# Recognition of FlgD by a nanobody

The target is the basal-body rod modification protein FlgD from Pseudomonadota.

Target sequence: MATTATSTSTNPAADIYSSLNGKSTTTTNSANSMGEAESRFLKLLTTQMKNQDPLNPLDNAQVTSQLAQISTVNGIEKLNTTLSQLIDGQAQSQALQAASLVGHGVLVAGNAFPLANGTAVAGFELEGGADKVSITIKDANGVAVRTLTMDDVDAGVHPFAWDGKNDDGTVLASGDYSFDVTATQGNDKVKVTKLQYGIVNSVAGSATGVVANLGSLGKFGMNDIKQIL

Starting nanobody, numbered sequentially: QVKLQESGGGLVQPGESLTLSCAVSVRSLSFYDMGWYRQAPGKQREMVASINLLGIPKYLDSVKGRFTVSRDNTKNTVKLQMNSLKPEDTAIYYCNAKLYRSKGSIDYWGQGTQVTVSS

Computed backbone of the complex, before any changes:
């Protein structure tokens, strides 16, 4: 018989199903084309930023311009939905779906707060609602340099960015800073978990699920990732 | 309650410049993505420029190179520098603040400021 499985099949319906399964090319095209364009786009941007390649300054501008036309809100919401599906334990495709995280910034538990290129990024997670949240940013000597505040904050994850300016608007030097977060609801303290920012360098499968490599911050499971930025 | 107040609109000649400013009534702007949108009569509102909480700007193609968005998280202000203005830039310009959550985002809008470029 001409079947690749060397099956002794006398069932012509199996051959018809093989012909009808020509949608394999459609499935491959759909899955690859939808993910490949975004992955290639992100890899190009990351490579040019890392290499500081002067040969492609126009390509960086084109990449930024094309991203401006794409609604990033829907893309971020889709990535967060995919993260939830991975946490819910769909085992066979978890690593492939998690590959879309590579090159993205994420929030994980921790307190690293480096200021580089005029920006530091972090977050916090509230166990309950708070009517006041206060973030105190401190230099390497523990001296407070900036206070950020927010009123009427819902439970959940809240990212924030610091522009490297103190309370007077003076630009501070790049380096390792720290932050403290306090949250209150009336007279009660609300439990706060500090979150740090890292870029996903790679993902890999393990016996316990998919693990994201955040470089010097270490390795994190999918349920350790609190938000994709 | 988050409130946004735009200023700096007006009537100008082609080729001139305007600076739009948005004052945001929040304690700290560090939690928000900011943006400028515009709506001309009979047209849909369109994004002109945005600047996310990381400070990375994005622009509509037709304004790229002419408009510059910036933010000052110490003063809770966002500005849109509009250079080389053209009659097709005539619109009401709106400031937008977006707060990201793990389960979506919240948008806040100003009342708008009119920019008119005479033809």
């Amino acid at each position: 018989m001409a079947t690749t499985a060397t099956s002794t099949s006398t069932n012509p319906a199996a051959d018809i199903y093989s012909s009808l399964n020509g949608k394999s090319t459609t499935t491959t095209n759909s899955a690859n084309s939808m993910g490949e364009a975004e992955s290639r786009f992100l890899k190009l941007l990351t490579t040019q930023m890392k290499n500081q390649d002067p040969l492609n300054p126009l390509d960086n501008a084109q990449v930024t311009s094309q991203l401006a036309q794409i609604s990033t809100v829907n893309g971020i919401e889709k990535l967060n939905t995919t993260l939830s599906q991975l946490i819910d334990g769909q085992a066979q495709s978890q690593a492939l779906q998690a590959a879309s995280l590579v090159g993205h910034g994420v929030l994980v538990a921790g307190n690293a707060f480096p200021l580089a290129n005029g920006t530091a990024v972090a977050g916090f997670e509230l166990e309950g609602g708070a009517d006041k949240v206060s973030i105190t940013i401190k230099d390497a000597n523990g001296v407070a340099v900036r206070t950020l505040t927010m009123d009427d904050v819902d439970a959940g994850v809240h990212p924030f960015a610091w522009d490297g300016k103190n309370d007077d608007g003076t630009v501070l030097a790049s380096g390792d800073y720290s932050f403290d977060v306090t949250a209150t609801q009336g007279n009660d303290k609300v439990k706060v978990t500090k979150l740090q920012y890292g870029i996903v360098n790679s993902v890999a499968g393990s016996a316990t699920g998919v693990v994201a490599n955040l470089g010097s911050l270490g390795k994190f499971g999918m349920n350790d990732i609190k938000q994709i930025l | 309650q988050v409130k946004l107040q735009e200023s700096g609109g007006g009537l100008v000649q082609p080729g001139e410049s305007l600076t739009l400013s948005c004052a945001v009534s929040v304690r700290s702007l560090s939690f928000y993505d900011m943006g400028w949108y515009r709506q001309a009569p009979g047209k849909q509102r369109e994004m002109v420029a945005s600047i996310n909480l990381l400070g990375i700007p994005k622009y509509l193609d037709s304004v790229k190179g002419r408009f510059t968005v910036s933010r000052d998280n110490t003063k809770n202000t966002v500005k849109l520098q509009m250079n080389s203005l053209k009659p097709e830039d005539t619109a009401i310009y709106y400031c937008n603040a977006k707060l990201y959550r793990s389960k979506g985002s919240i948008d806040y809008w100003g009342q708008g400021t009119q920019v008119t470029v005479s033809s």

All structures and changes in binding described here are predictions, not measurements.

## CDR1 and the target backbone

The first variant, S30N in CDR1, gives a large predicted gain. Ser30 makes hydrogen bonds to the backbone of target Ala161, including one from its own main chain. Asn30 preserves these and also rests against target Leu148. The amide may fit this site beside the strand better than the shorter hydroxyl group does. Asn30 enters the parent sequence, the best design so far and the basis for the next variant.

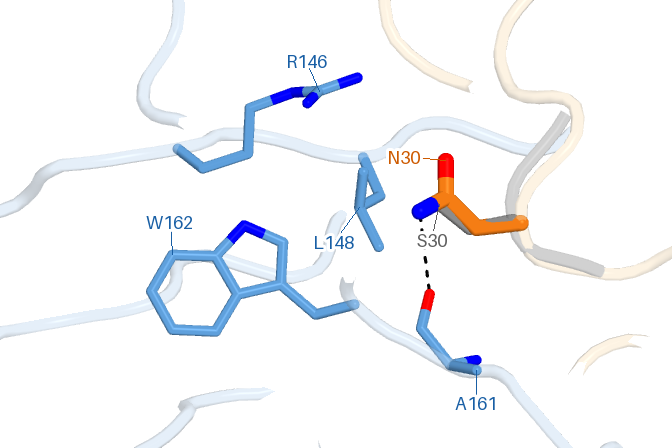
S30N beside target Arg146, Leu148, Ala161 and Trp162, with the old side chain gray, the new one orange and target residues blue. The close-ups each come from a single predicted structure, whose polar contacts are dashed; the text goes by what most predictions agree on, which may be fewer bonds.

## The binding loops and their surroundings

K103S, in CDR3, is predicted to be neutral. Neither lysine nor serine holds a lasting contact with FlgD, which may explain why the charge is dispensable. Binder Tyr100 loses contact with target Pro159 at no evident cost, and the parent sequence is unchanged.

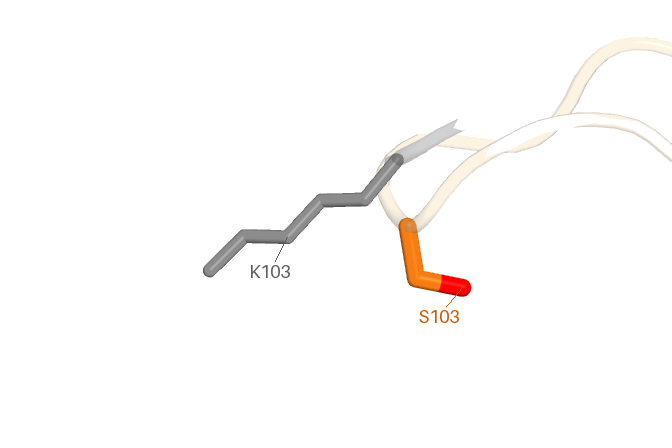
K103S, with no target residue near enough to be drawn.

In CDR2, L53P brings a large predicted loss. Leu53 lies across target Pro159, Phe160 and Ala161, whereas the proline variant cannot be placed reliably on the target. Proline has less reach and restricts the backbone, so it could both remove nonpolar packing and distort the loop. Leu53 stays.

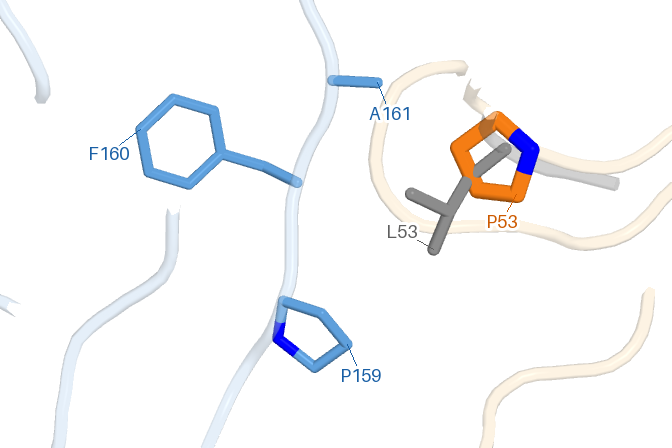
L53P superimposed on the parent pose, with target Pro159, Phe160 and Ala161.

The CDR1 mutation R27W is predicted to be strongly deleterious. Arg27 lies against target Thr149 and Asp151 and forms a salt bridge with the latter. With tryptophan, no dependable binding geometry emerges. A rigid, uncharged ring is probably a poor substitute for a flexible cation beside this carboxylate, and Arg27 is retained.

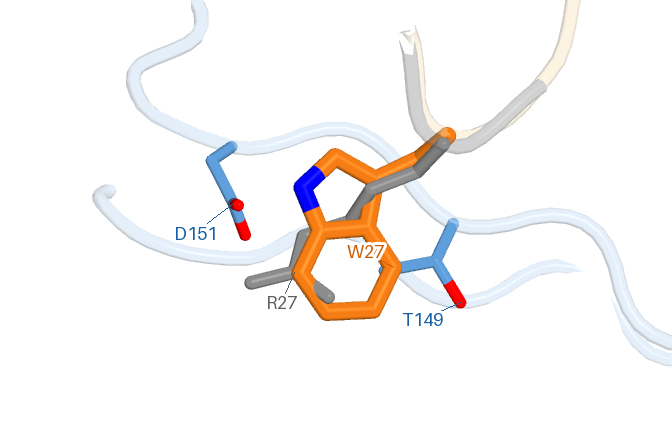
R27W overlaid on the parent pose, beside target Thr149 and Asp151.

A large predicted loss follows from S28L, one position along. Ser28 touches target Leu148 and hydrogen-bonds to the backbone of target Thr149, while the placement of the leucine variant is uncertain. Leucine has no hydroxyl and may be too bulky for so close an approach to the strand. The parent sequence keeps serine.

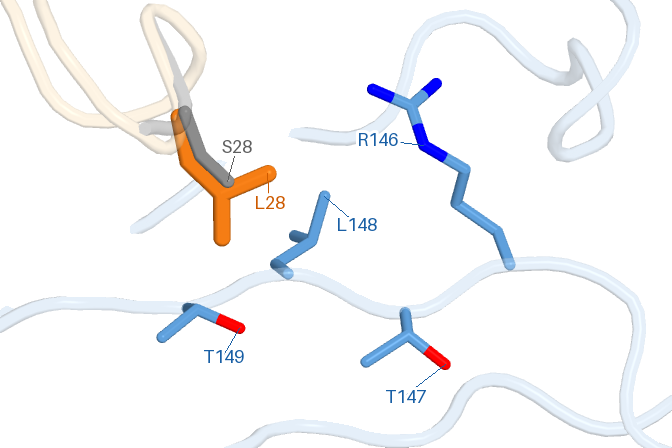
S28L set on the parent pose, alongside target Arg146, Thr147, Leu148 and Thr149.

P57T, in CDR2, is predicted to be neutral and is not adopted. Neither residue engages the target consistently. The nanobody shifts and its Tyr100 leaves target Pro159, again suggesting that this tyrosine contact contributes little.

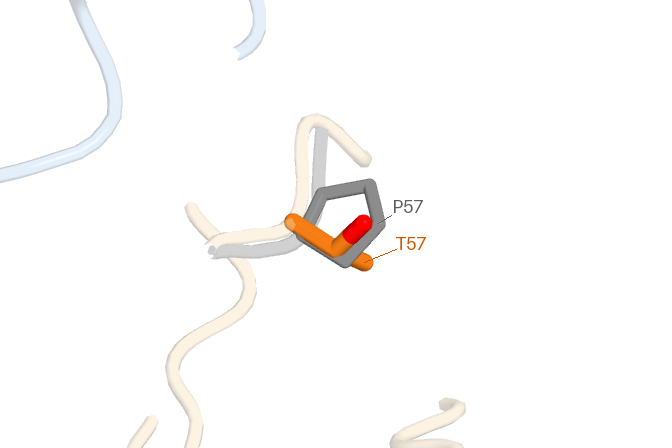
P57T with the parent binder laid onto the variant pose and no target residue in drawing range.

## CDR3 and the rim of the site

Y100R is predicted to be beneficial and joins the parent sequence. Tyr100 packs against target Pro159, whereas Arg100 only grazes target Ile76, Pro159 and Leu229. An aromatic ring gives way to a flexible, charged chain, but no salt bridge appears, and these light contacts do not explain the gain.

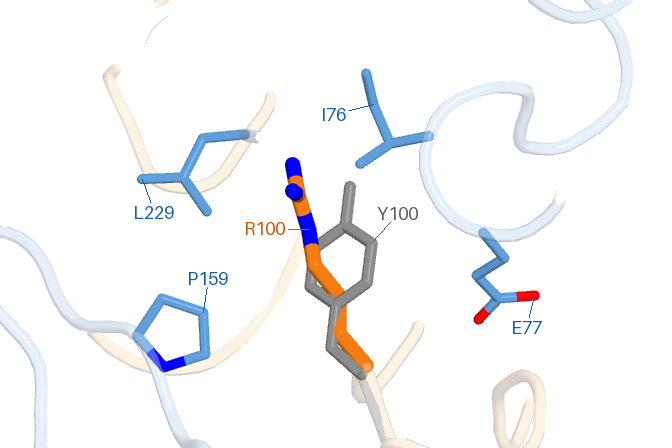
Y100R near target Ile76, Glu77, Pro159 and Leu229, with the parent binder laid onto the variant pose.

Repeated in the Arg100 background, K103S is predicted to be neutral. Lys103 has no stable partner, and Ser103 merely brushes target Asp154, apparently too lightly to matter. Lysine remains.

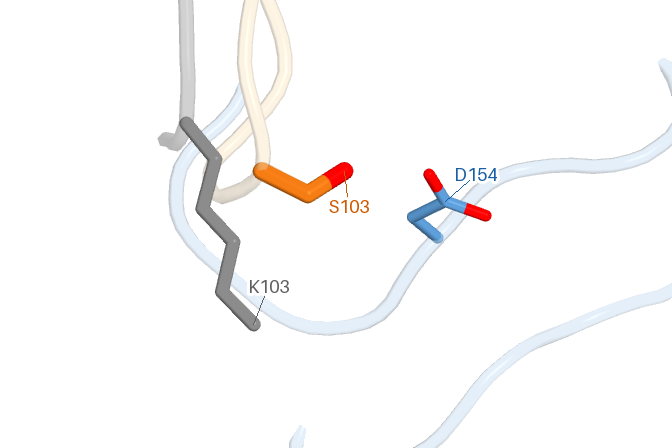
K103S beside target Asp154.

S105A yields neither a predicted gain nor a loss. Ser105 hydrogen-bonds to target Glu77 through both backbone and side chain, and Ala105 keeps neither bond. Such bonds can be worth little when water offers equivalent partners, as may be the case here. The mutation is not carried forward.

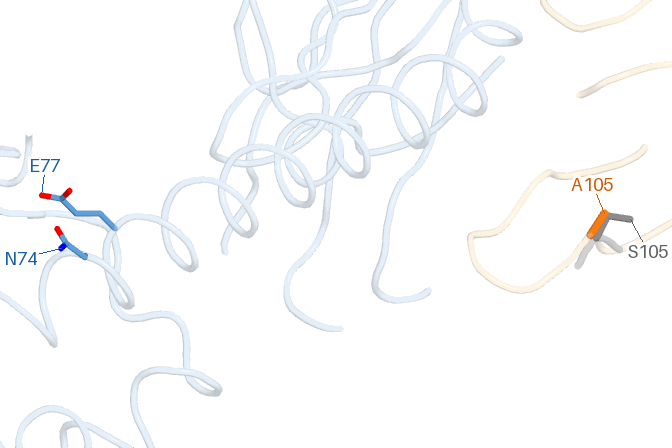
S105A with target Asn74 and Glu77.

K98R, near the start of CDR3, is predicted to be neutral. The positive charge is conserved, and neither side chain settles against FlgD. Lys98 stays in the parent sequence.

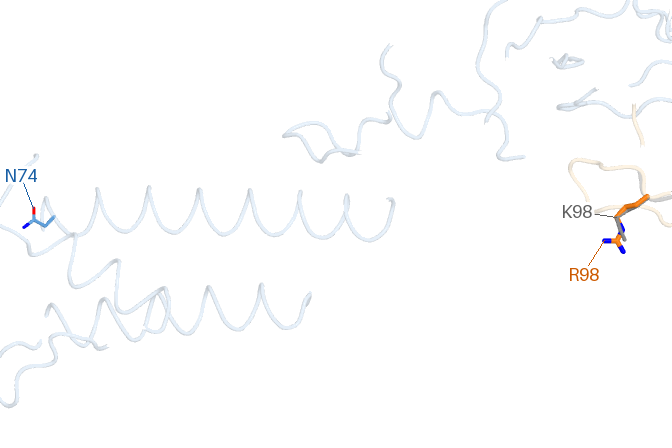
K98R near target Asn74.

## The surface around target Ala161

The reversion N30S is predicted to be deleterious and is not kept. Here serine makes the same contacts as asparagine, touching target Leu148 and bonding to the backbone of target Ala161, so contact with Leu148 cannot alone explain the preference for asparagine. Elsewhere, binder framework residue Asp72 gains a salt bridge to target Lys165 but also approaches target Asp163, as it does in the starting design. Repulsion between the two carboxylates may contribute to the loss.

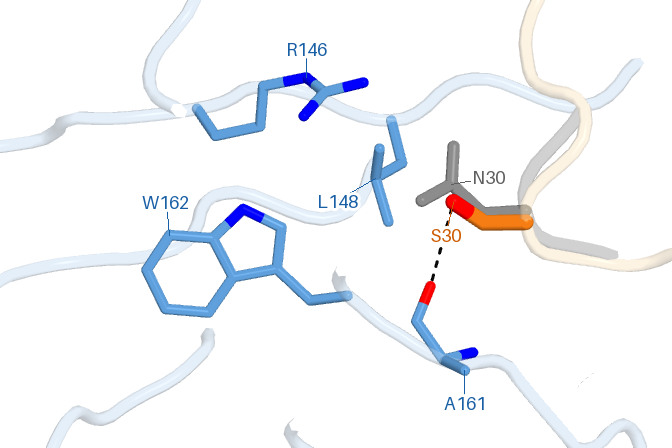
N30S among target Arg146, Leu148, Ala161 and Trp162.

N30R produces a large predicted loss. Whereas Asn30 sits against target Leu148 and Ala161, the arginine variant has no trustworthy modelled arrangement. A long, charged side chain may be hard to accommodate where the two backbones meet, and the variant is set aside.

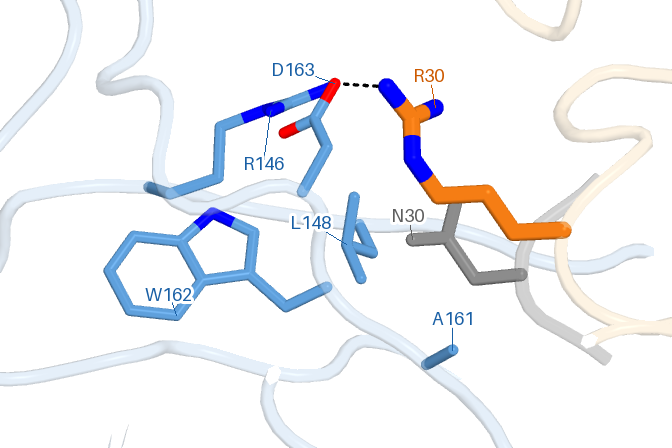
N30R with target Arg146, Leu148, Ala161, Trp162 and Asp163.

At the same position, N30V is predicted to be strongly deleterious. The complex is too uncertain to show what becomes of the bonds to target Ala161. Valine is compact, so length cannot be the only constraint, and its β-branching or lack of a polar group may be responsible. Together, the substitutions suggest a site for a small polar residue, and Asn30 is retained.

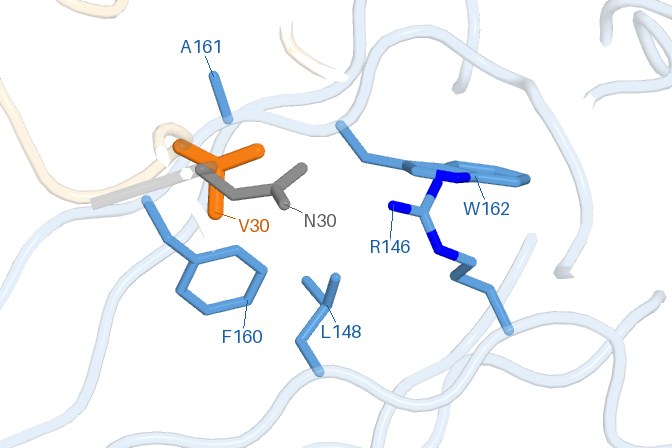
N30V with target Arg146, Leu148, Phe160, Ala161 and Trp162.

In CDR2, L54A gives a predicted gain. Leu54 leans on target Val121, while Ala54 gives up that contact and makes a main-chain hydrogen bond to target Thr119. Binder Arg100 also settles against target Pro159. The smaller side chain may let the loop seat more closely, repaying the lost nonpolar contact. Ala54 becomes part of the parent sequence.

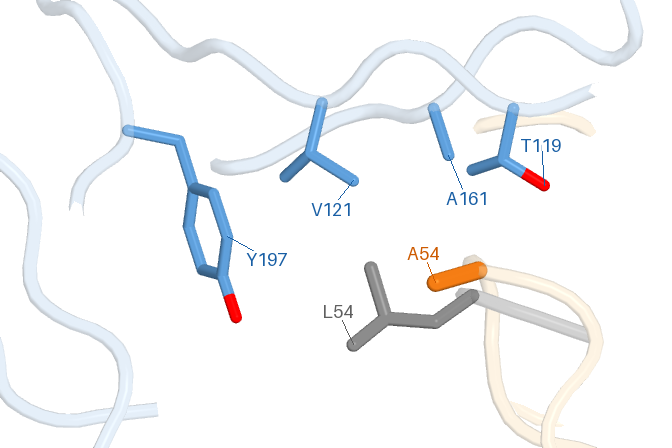
L54A beside target Thr119, Val121, Ala161 and Tyr197.

## Side chains over the target strands

S28W, in CDR1, is predicted to be strongly deleterious. Like serine, Trp28 touches target Leu148 and bonds to the backbone of target Thr149, and it adds packing and another hydrogen bond to that threonine. The nanobody shifts, so that its Asn30 packs against target Ala161 and its Thr74 bonds to target Asp163 and Lys165. However, binder Arg27 loses its packing on target Thr149 and Asp151, and the backbone of binder Asn73 releases target Arg146. The large ring seems to gain contacts by displacing more valuable ones, in keeping with the poor tolerance of leucine here. Ser28 stays.

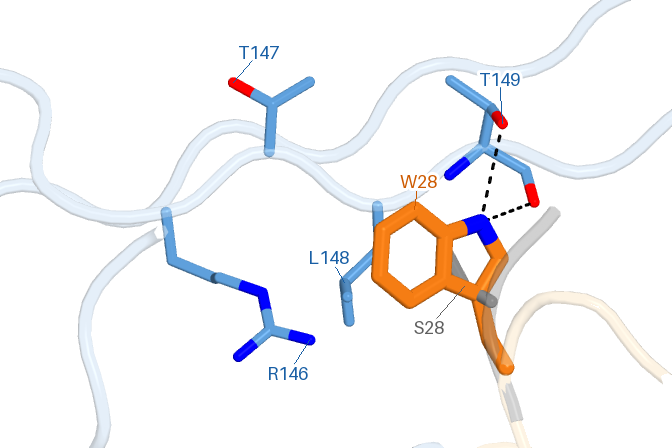
S28W alongside target Arg146, Thr147, Leu148 and Thr149.

For R100Q, in CDR3, the prediction is neutral. Glutamine lies on target Pro159 as arginine does. The pose adjusts, bringing binder Arg101 against target His158, while binder Ser102 gains packing and a backbone-to-backbone hydrogen bond with target Val157. A positive charge at position 100 therefore appears unnecessary, although the parent sequence keeps arginine.

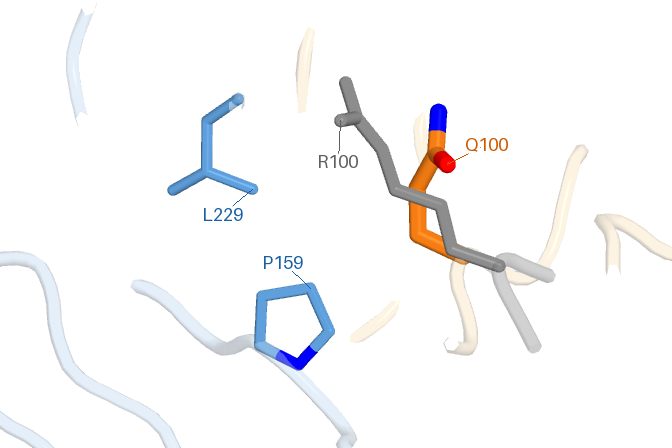
R100Q with target Pro159 and Leu229.

The CDR1 mutation F31L causes a large predicted loss and is not adopted. Phe31 spans a hydrophobic patch formed by target Ile135, Leu148, Met150 and Phe160, of which leucine reaches only Met150 and Phe160. The nanobody also moves, separating its Leu99 from target Met150 and breaking the bond from its Asn73 to target Arg146. Hydrophobicity alone seems insufficient, and the patch probably needs the breadth of the aromatic ring.

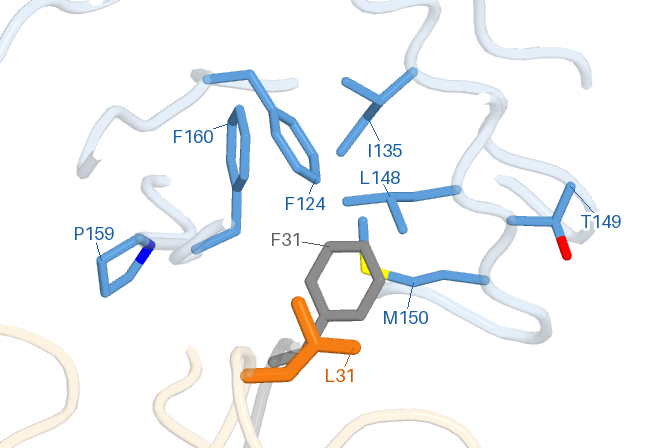
F31L among target residues including Phe124, Ile135, Leu148, Met150 and Phe160.

## The interface as a whole

The best design combines S30N, L54A and Y100R. It shows a large predicted gain over the starting nanobody, and its interface is modelled with confidence.

Final sequence: QVKLQESGGGLVQPGESLTLSCAVSVRSLNFYDMGWYRQAPGKQREMVASINLAGIPKYLDSVKGRFTVSRDNTKNTVKLQMNSLKPEDTAIYYCNAKLRRSKGSIDYWGQGTQVTVSS

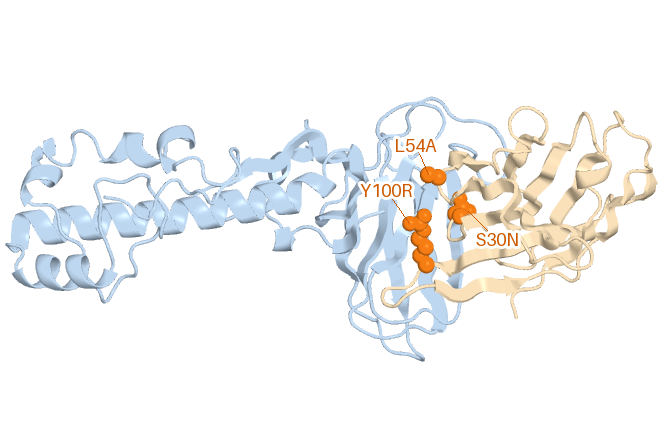
The whole final complex, with FlgD pale blue, the nanobody pale orange and the side chains changed by S30N, L54A and Y100R as orange spheres.

The predictions favor a binder whose CDR1 fits closely against the strands of FlgD. Arg27 supplies a positive charge for target Asp151, and a small Ser28 bonds to the backbone of target Thr149. Position 30 pairs with the backbone of target Ala161 and prefers a compact polar side chain, asparagine more than serine. Phe31 provides a broad aromatic surface for the hydrophobic patch. In CDR2, the favored combination is a nonpolar Leu53 across target Pro159 to Ala161, followed by a small Ala54.

CDR3 is predicted to be more permissive at the positions examined. Arginine is preferred to tyrosine at 100, glutamine serves about as well as arginine, and the mutations at 98, 103 and 105, like that at CDR2 position 57, make little difference. The predictions argue against replacing the cation at binder position 27 with an aromatic ring, adding bulk at 28, placing a long or β-branched residue at 30, shrinking the side chain at 31 and introducing proline at 53.